The target was a DUF433 domain-containing protein from Jiangella.

Target sequence: MCVCHPWHTEGVNGFDRITIEPGKMGGQPCIRGHRLTVEHLLRLIGAGWSLEQVQEEFPFIEAADLQQAIAYASFSVREFHLPVKQSA

Starting binder: SIEHFLIALKAIIQLLKQQGKKELAEKAEKVYEFLEKYGDDELSEEMKEKMIKIFEYFAKNEEEFEKALDELLEMLQ

Modelled complex:
Amino acid sequence: MCVCHPWHTEGVNGFDRITIEPGKMGGQPCIRGHRLTVEHLLRLIGAGWSLEQVQEEFPFIEAADLQQAIAYASFSVREFHLPVKQSA
Amino acid sequence: SIEHFLIALKAIIQLLKQQGKKELAEKAEKVYEFLEKYGDDELSEEMKEKMIKIFEYFAKNEEEFEKALDELLEMLQ
């Protein structure tokens, strides 16, 4: 019996609620394949929107999405070290 | 980028205020104000580690979250 299931159809860098699709929102990180970027979600919250207010505009949003969007920002901090051209 | 960090930090600040956690929100606001003055290449590795921990612990462990804020704030002075 060969058991090789370690493949991961996980989201970006282990964030299963964050997706990147080249033809969607300019390749920006989005919430679970929807047309809402991580940045946009965080800007709404930072402007004082409650999760409930966000859900009125984007009914698919869950509390766990917001938590992952915030945690995903830590990945952005790690990229301060990466030269842009090397990742092309 | 530091801009994306600040966007996320502002979201955290608003969430803390909504939860009635004024002291934590005030600490996070101080961090925000100091970091607005920094460029991406002015951040030490230690500062970046604390920035990462702030986001990782925000929803998981408030004690560690506050500790990371305190340590980062001390470094920014």
């Amino acid at each position: 019996m060969c058991v090789c299931h370690p493949w991961h159809t996980e989201g970006v860098n282990g964030f299963d609620r964050i997706t990147i699709e080249p033809g969607k929102m300019g390749g920006q990180p989005c919430i679970r394949g929807h047309r809402l970027t991580v940045e946009h979600l965080l800007r709404l919250i930072g402007a004082g929107w409650s999760l409930e207010q966000v859900q009125e505009e984007f009914p698919f949003i869950e509390a766990a999405d917001l938590q992952q969007a915030i945690a995903y920002a830590s990945f952005s901090v790690r990229e301060f070290h990466l030269p842009v051209k090397q990742s092309a | 980028s530091i801009e994306h960090f600040l966007i996320a930090l502002k979201a955290i600040i608003q969430l803390l205020k909504q939860q009635g956690k004024k002291e934590l929100a005030e600490k996070a606001e101080k961090v925000y104000e100091f970091l607005e003055k920094y460029g991406d290449d002015e951040l030490s590795e230690e500062m970046k580690e604390k920035m990462i921990k702030i986001f990782e612990y925000f929803a998981k462990n408030e004690e560690e979250f506050e500790k990371a804020l305190d340590e980062l704030l001390e470094m920014l002075q």

Every structure and outcome here was computed, and none was tested at the bench.

## Candidate 1

We began with Met75Ile, in the binder's fourth helix, where methionine had no lasting contact with the target. Predicted binding after this substitution was about the same. Isoleucine made no steady contact either, and the starting design remained the running best.

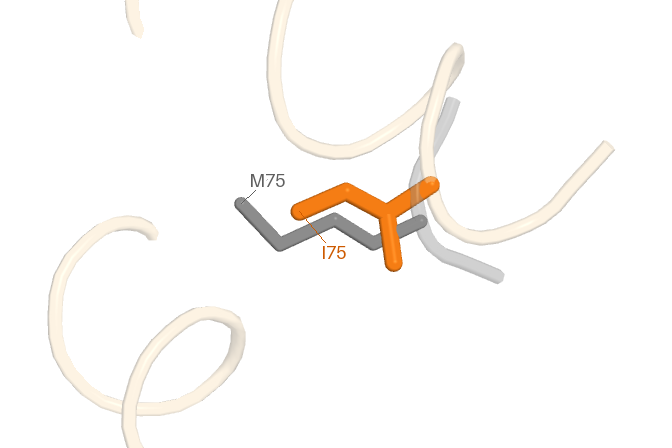
Met75Ile, old side chain gray and new orange, with no target residue (blue in close-ups) near enough to draw. Dashes in these pictures mark polar contacts in a single prediction; some don't hold up in repeat predictions, and the text doesn't count them.

## Candidate 2

Lys48Met replaced a third-helix lysine that lay against target Val77, Phe80 and His81, hydrogen-bonding to the last. Binding-wise, the variant was predicted to be essentially unchanged. Methionine still touched Phe80 and His81, suggesting the hydrogen bond was dispensable.

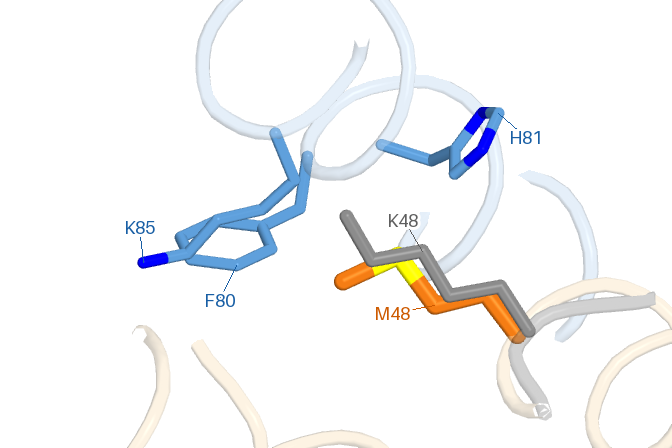
Lys48Met beside target Phe80 and His81, with the old binder overlaid on the new pose.

## Candidate 3

Here Lys48Met came with Ile52Val and Lys60Val. Binder Ile52 rested on target Ser74, Val77 and Arg78, while Lys60 had no regular partner. On this prediction, the trio made binding little different. Met48 and Val52 both touched target Val77, perhaps preserving enough nonpolar contact, although binder Asp40 left target Phe80.

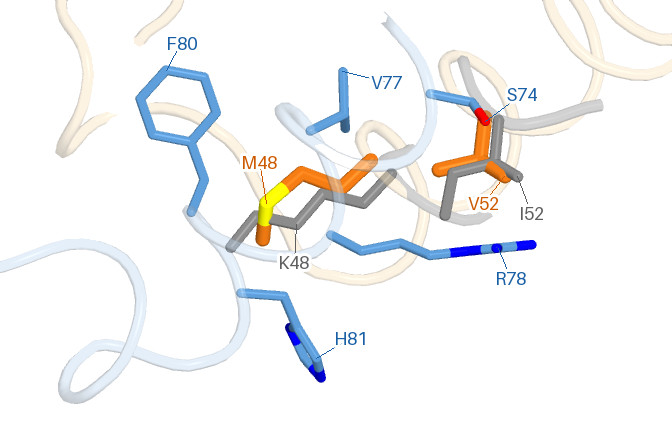
Ile52Val and Lys48Met with target Ser74, Val77, Arg78, Phe80 and His81.

## Candidate 4

In the first helix, Leu15Thr changed a leucine nestled against target Ile45 and Leu66. Next to the running best, the variant was predicted to bind worse. Threonine only grazed Ile45, probably being too short and polar for this hydrophobic patch.

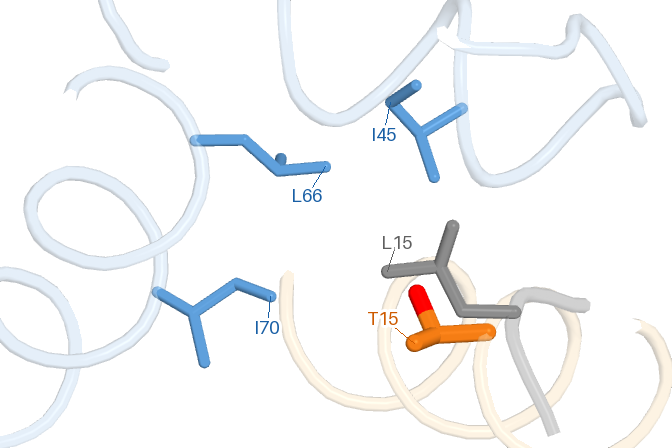
Leu15Thr with target Ile45, Leu66 and Ile70.

## Candidate 5

Ile2Leu altered a first-helix residue that just brushed target Phe80. If you made this substitution, modelled binding more or less stayed put. Leucine, similarly greasy, touched Phe80 just as lightly.

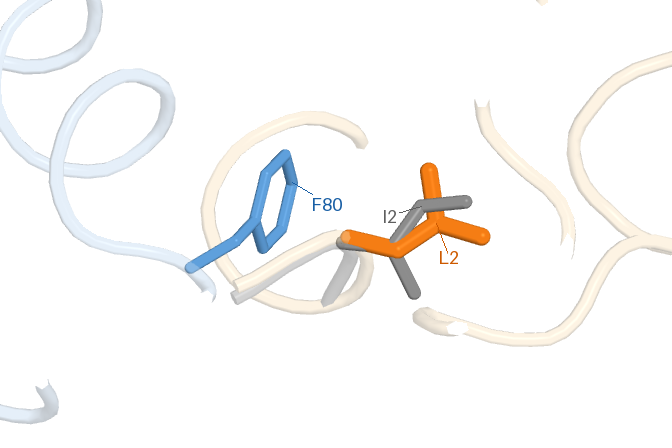
Ile2Leu beside target Phe80.

## Candidate 6

Next came Ala8Arg, Met51Gln and Phe55Tyr. Binder Ala8 skimmed target Leu42 and Ala73; from the third helix, Met51 met target Val77, and Phe55 covered target Ile70, Ala73 and Ser74. Binding was expected to decrease sharply relative to the running best.

Arg8 formed a salt bridge with target Glu39, but Gln51 hardly reached Val77, Tyr55 lost Ile70, and binder Phe5 and Asp40 lost their contacts. Added polarity plausibly suited this largely nonpolar surface poorly, though no single substitution could be blamed.

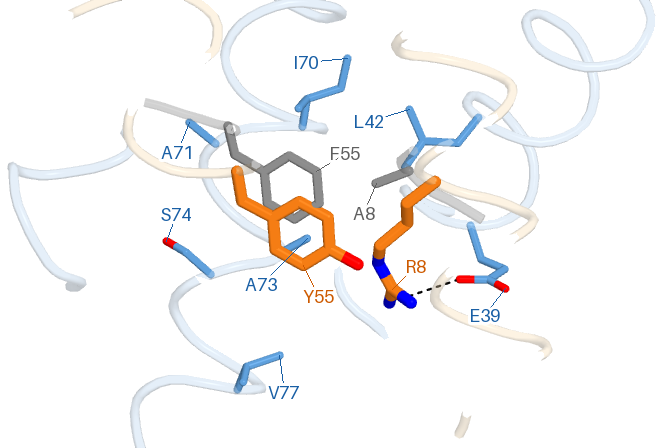
Phe55Tyr and Ala8Arg with target Glu39, Leu42, Ile70, Ala73 and Ser74.

## Candidate 7

Glu45His replaced a third-helix glutamate that lightly touched target His81. Computed binding afterwards was about the same. Histidine found no steady partner; elsewhere, binder Phe55 gained target Val77 while binder Asp40 lost target Phe80, possibly an even trade.

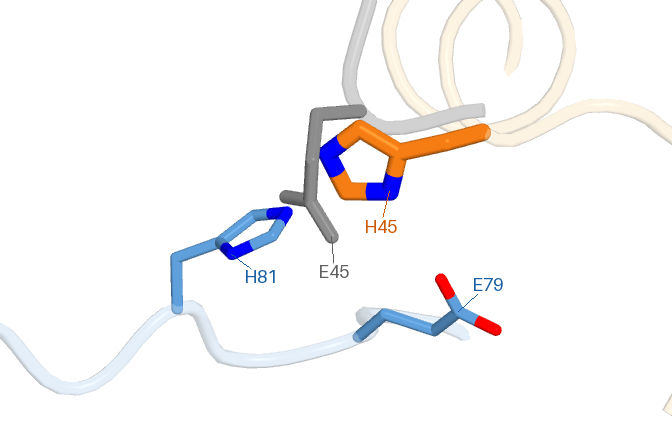
Glu45His near target Glu79 and His81.

## Candidate 8

Leu15Tyr, Leu43Val and Ile52Ala came together. Leu15 had touched target Ile45 and Leu66, the loop residue Leu43 target Phe80, and Ile52 target Ser74, Val77 and Arg78. Binding-wise, the variant was predicted to be badly impaired. Val43 held Phe80, but Tyr15 kept only Leu66 and Ala52 only Arg78. Thinner hydrophobic contact on two helices was the likely cost.

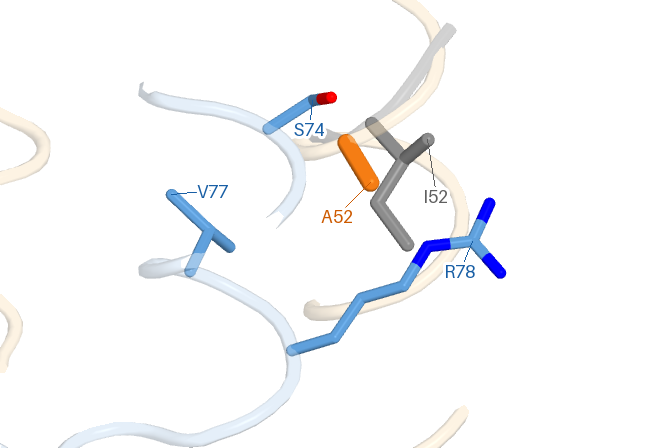
Ile52Ala with target Ser74, Val77 and Arg78.

## Candidate 9

Phe55Leu removed the ring lying on target Ile70, Ala73 and Ser74. On this prediction, it made binding much stronger, and the variant became the running best.

Leucine kept Ala73 and Ser74 but gave up Ile70. Meanwhile binder Ile2 settled on target Phe80, binder His4 reached target Ser76, and binder Glu56 hydrogen-bonded to target Ser74. A smaller nonpolar side chain may have let the whole binder seat better against the target helix.

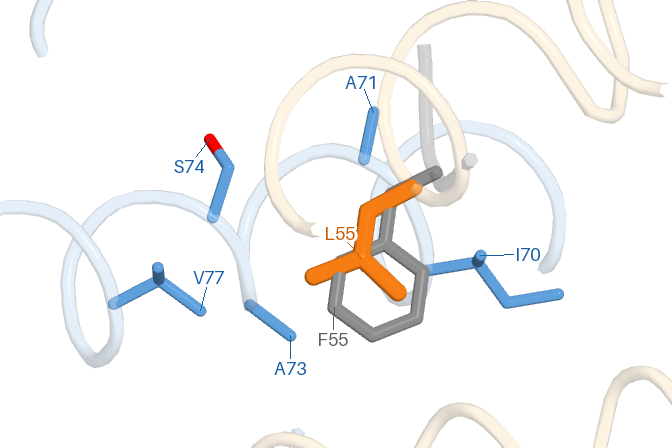
Phe55Leu with target Ile70, Ala73 and Ser74.

## Candidate 10

Now consider Ile12Leu, Gln14Leu and Leu55Tyr. Ile12 had contacted target Ile70, Gln14 target Ile45, Gly46 and Gly48, and Leu55 target Ala73 and Ser74. Next to the running best, this variant was predicted to bind far worse. It could not be placed reliably on the target, so contacts offered no explanation.

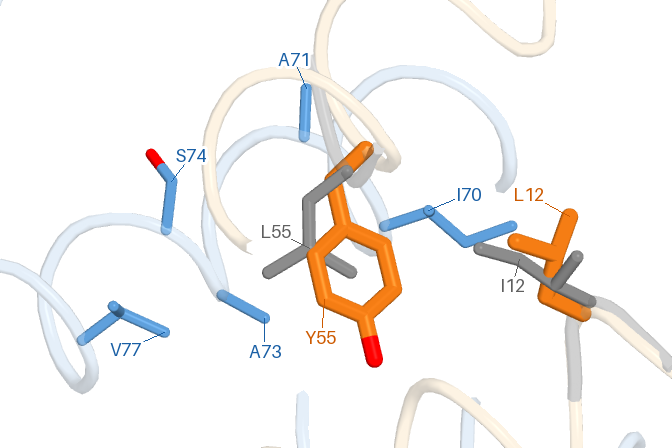
Leu55Tyr and Ile12Leu, overlaid on the earlier pose, near target Ile70, Ala73 and Ser74.

## Candidate 11

Phe5Leu and Met51Tyr changed two partners of target Val77, with Met51 also touching target Phe80, while Gln14His changed the glutamine on target Ile45, Gly46 and Gly48. If you made all three, predicted binding went down steeply.

Leu5 kept Val77, and His14 lost Ile45 but hydrogen-bonded to the Gly46 backbone. Tyr51 had no stable contact, and binder Ser1, Ile2 and His4 lost their holds. These losses apparently outweighed a new salt bridge from binder Glu49 to target Arg78.

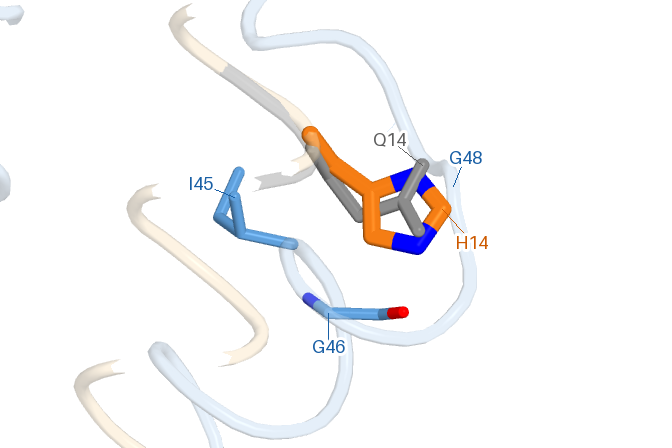
Gln14His with target Ile45, Gly46 and Gly48.

## Candidate 12

This candidate combined Lys10Met, Lys48Met and Glu56Gln. Lys10 lay on target Gly46, Lys48 on target Val77 and Phe80, and Glu56 bonded to target Ser74 and Arg78. Binding was expected to increase relative to the running best, and all three were carried forward.

Met10 kept Gly46, Met48 added Arg78, and Gln56 retained the Ser74 hydrogen bond while binder Glu45 took over the Arg78 salt bridge. Binder Ser1 gained backbone hydrogen bonds with target Val77 and Glu79, though binder Ile2 and Ile7 lost target Phe80 and Leu42, respectively. A closer fit around Arg78 may have helped, but the credit belonged to the set, since Lys48Met alone had earlier been neutral.

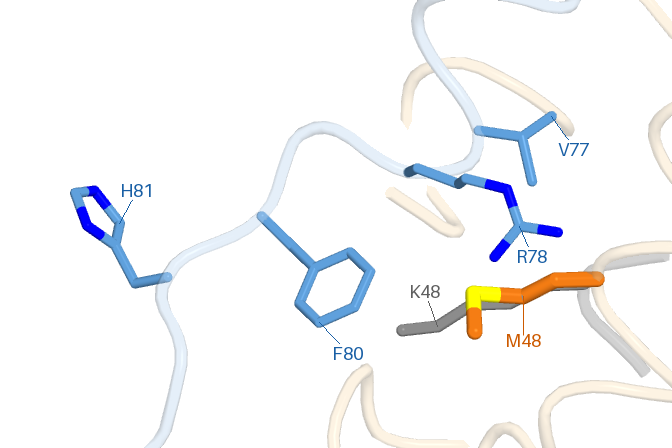
Lys48Met with target Val77, Arg78, Phe80 and His81.

## Candidate 13

Gln18Thr shortened a first-helix residue hydrogen-bonded to the backbone of target Trp49. Predicted binding afterwards was about the same. Threonine lost that bond, perhaps offset by binder Glu3 pairing with target Arg43 and binder Ile7 regaining target Leu42. The running best stood.

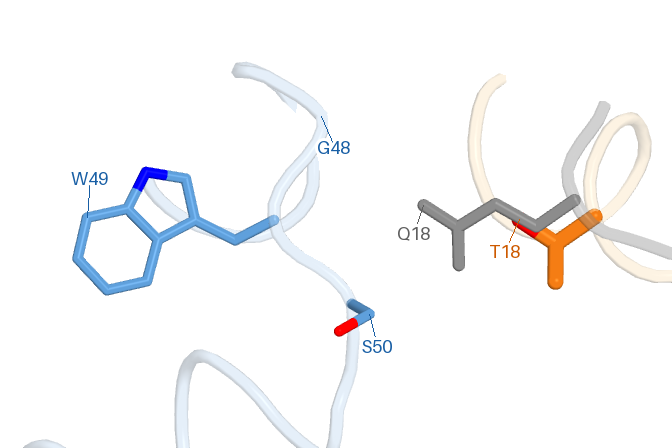
Gln18Thr near target Gly48, Trp49 and Ser50.

## Candidate 14

Gln14Asn arrived with Lys22Thr and Glu42Gln. Of the old residues, only Gln14 steadily touched the target, at Ile45, Gly46 and Gly48. Binding-wise, the modelled variant was roughly unchanged. Asparagine hydrogen-bonded to the Ile45 and Gly46 backbones, which possibly compensated for reduced packing.

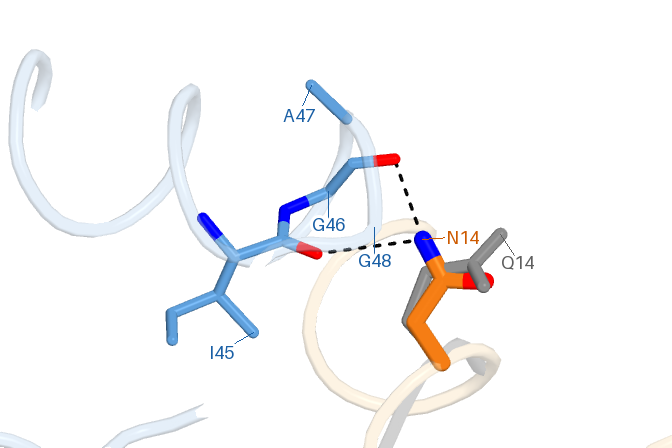
Gln14Asn with target Ile45, Gly46, Ala47 and Gly48.

## Candidate 15

Ile12Tyr and Phe58Trp enlarged two partners of target Ile70, while Ile52Glu charged the position facing target Ser74, Val77 and Arg78. On this prediction, they made binding much weaker.

The binder shifted, and its Ser1 lost its backbone bonds to the target. Trp58 hydrogen-bonded to the Ile70 backbone, but Tyr12 scarcely reached that residue and Glu52 kept only Arg78. Extra bulk and charge probably disrupted the nonpolar fit.

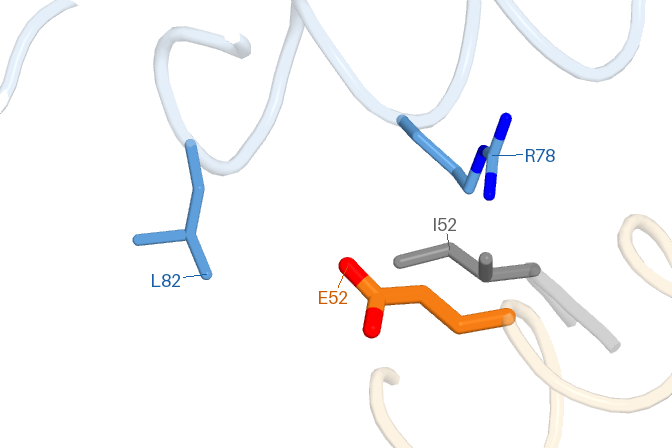
Ile52Glu near target Arg78 and Leu82, with the old binder overlaid on the new pose.

## Candidate 16

Then came Ala11Ser, Leu55Tyr and Gln56Glu. Ala11 sat against target Leu42 and Ile45, Leu55 against target Ala73 and Ser74, and Gln56 hydrogen-bonded to that serine. Next to the running best, the variant was predicted to bind far worse.

Ser11 bonded to the Leu42 backbone, but Tyr55 traded Ala73 for target Ile70, Glu56 disengaged, and binder Ser1 lost its backbone pairing. Tyrosine's bulk may have unseated the binder, although it was never tested alone.

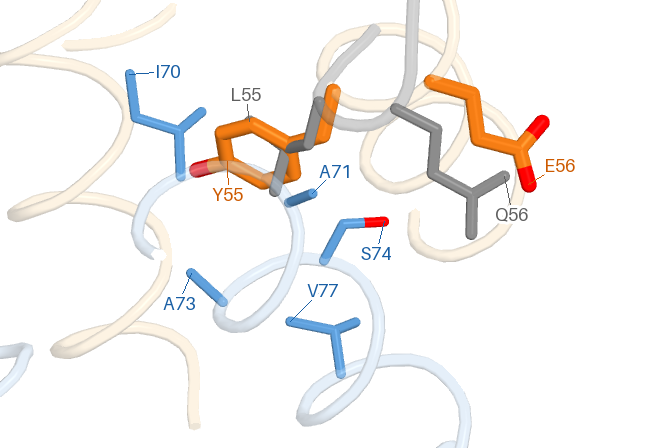
Leu55Tyr and Gln56Glu with target Ile70, Ala73, Ser74 and Val77.

## Candidate 17

Glu3Gln neutralized a first-helix residue in glancing contact with target Arg43. If you made this substitution, computed binding essentially stayed put. Glutamine's contact was equally faint, suggesting the charge mattered little.

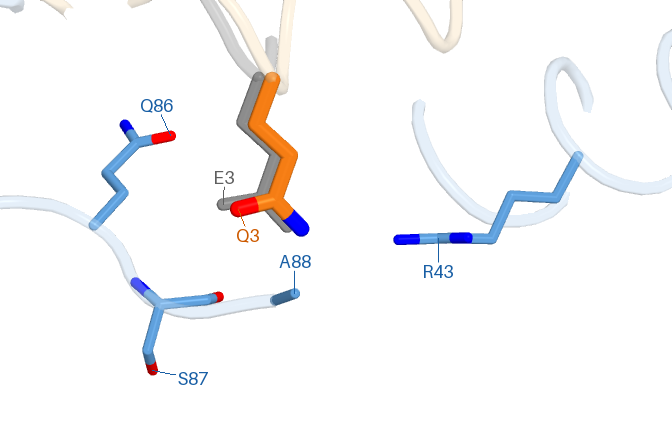
Glu3Gln near target Arg43, Gln86, Ser87 and Ala88.

## What the predictions favored

The overall best was candidate 12, carrying Lys10Met, Lys48Met, Phe55Leu and Glu56Gln. Its interface was confidently modelled, and its predicted binding was far better than the starting design's.

Final binder: SIEHFLIALMAIIQLLKQQGKKELAEKAEKVYEFLEKYGDDELSEEMMEKMIKILQYFAKNEEEFEKALDELLEMLQ

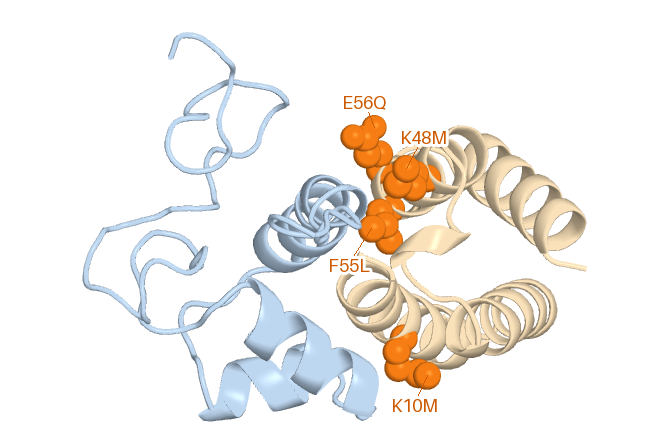
The final complex, target pale blue and binder pale orange, with substituted side chains as orange spheres.

So what did this target want? The predictions favored a mostly nonpolar face across two binder helices: Ala11 and Leu15 on the target patch of Leu42, Ile45 and Leu66; Ile12 and Phe58 on target Ile70; and Phe5, Met48, Met51 and Ile52 around target Val77. The clearest preference was leucine over phenylalanine at binder position 55, opposite target Ala73 and Ser74.

Polar binder residues completed the fit, with Gln56 at target Ser74, Glu45 at target Arg78, and the Ser1 backbone along target Ser76, Val77 and Glu79. Binder position 14 accepted glutamine or asparagine.

The predictions argued against a small polar residue at binder position 15. Less certainly, because these came in combinations, they disfavored tyrosine at 55, alanine or glutamate at 52, glutamine or tyrosine at 51, and larger rings around target Ile70.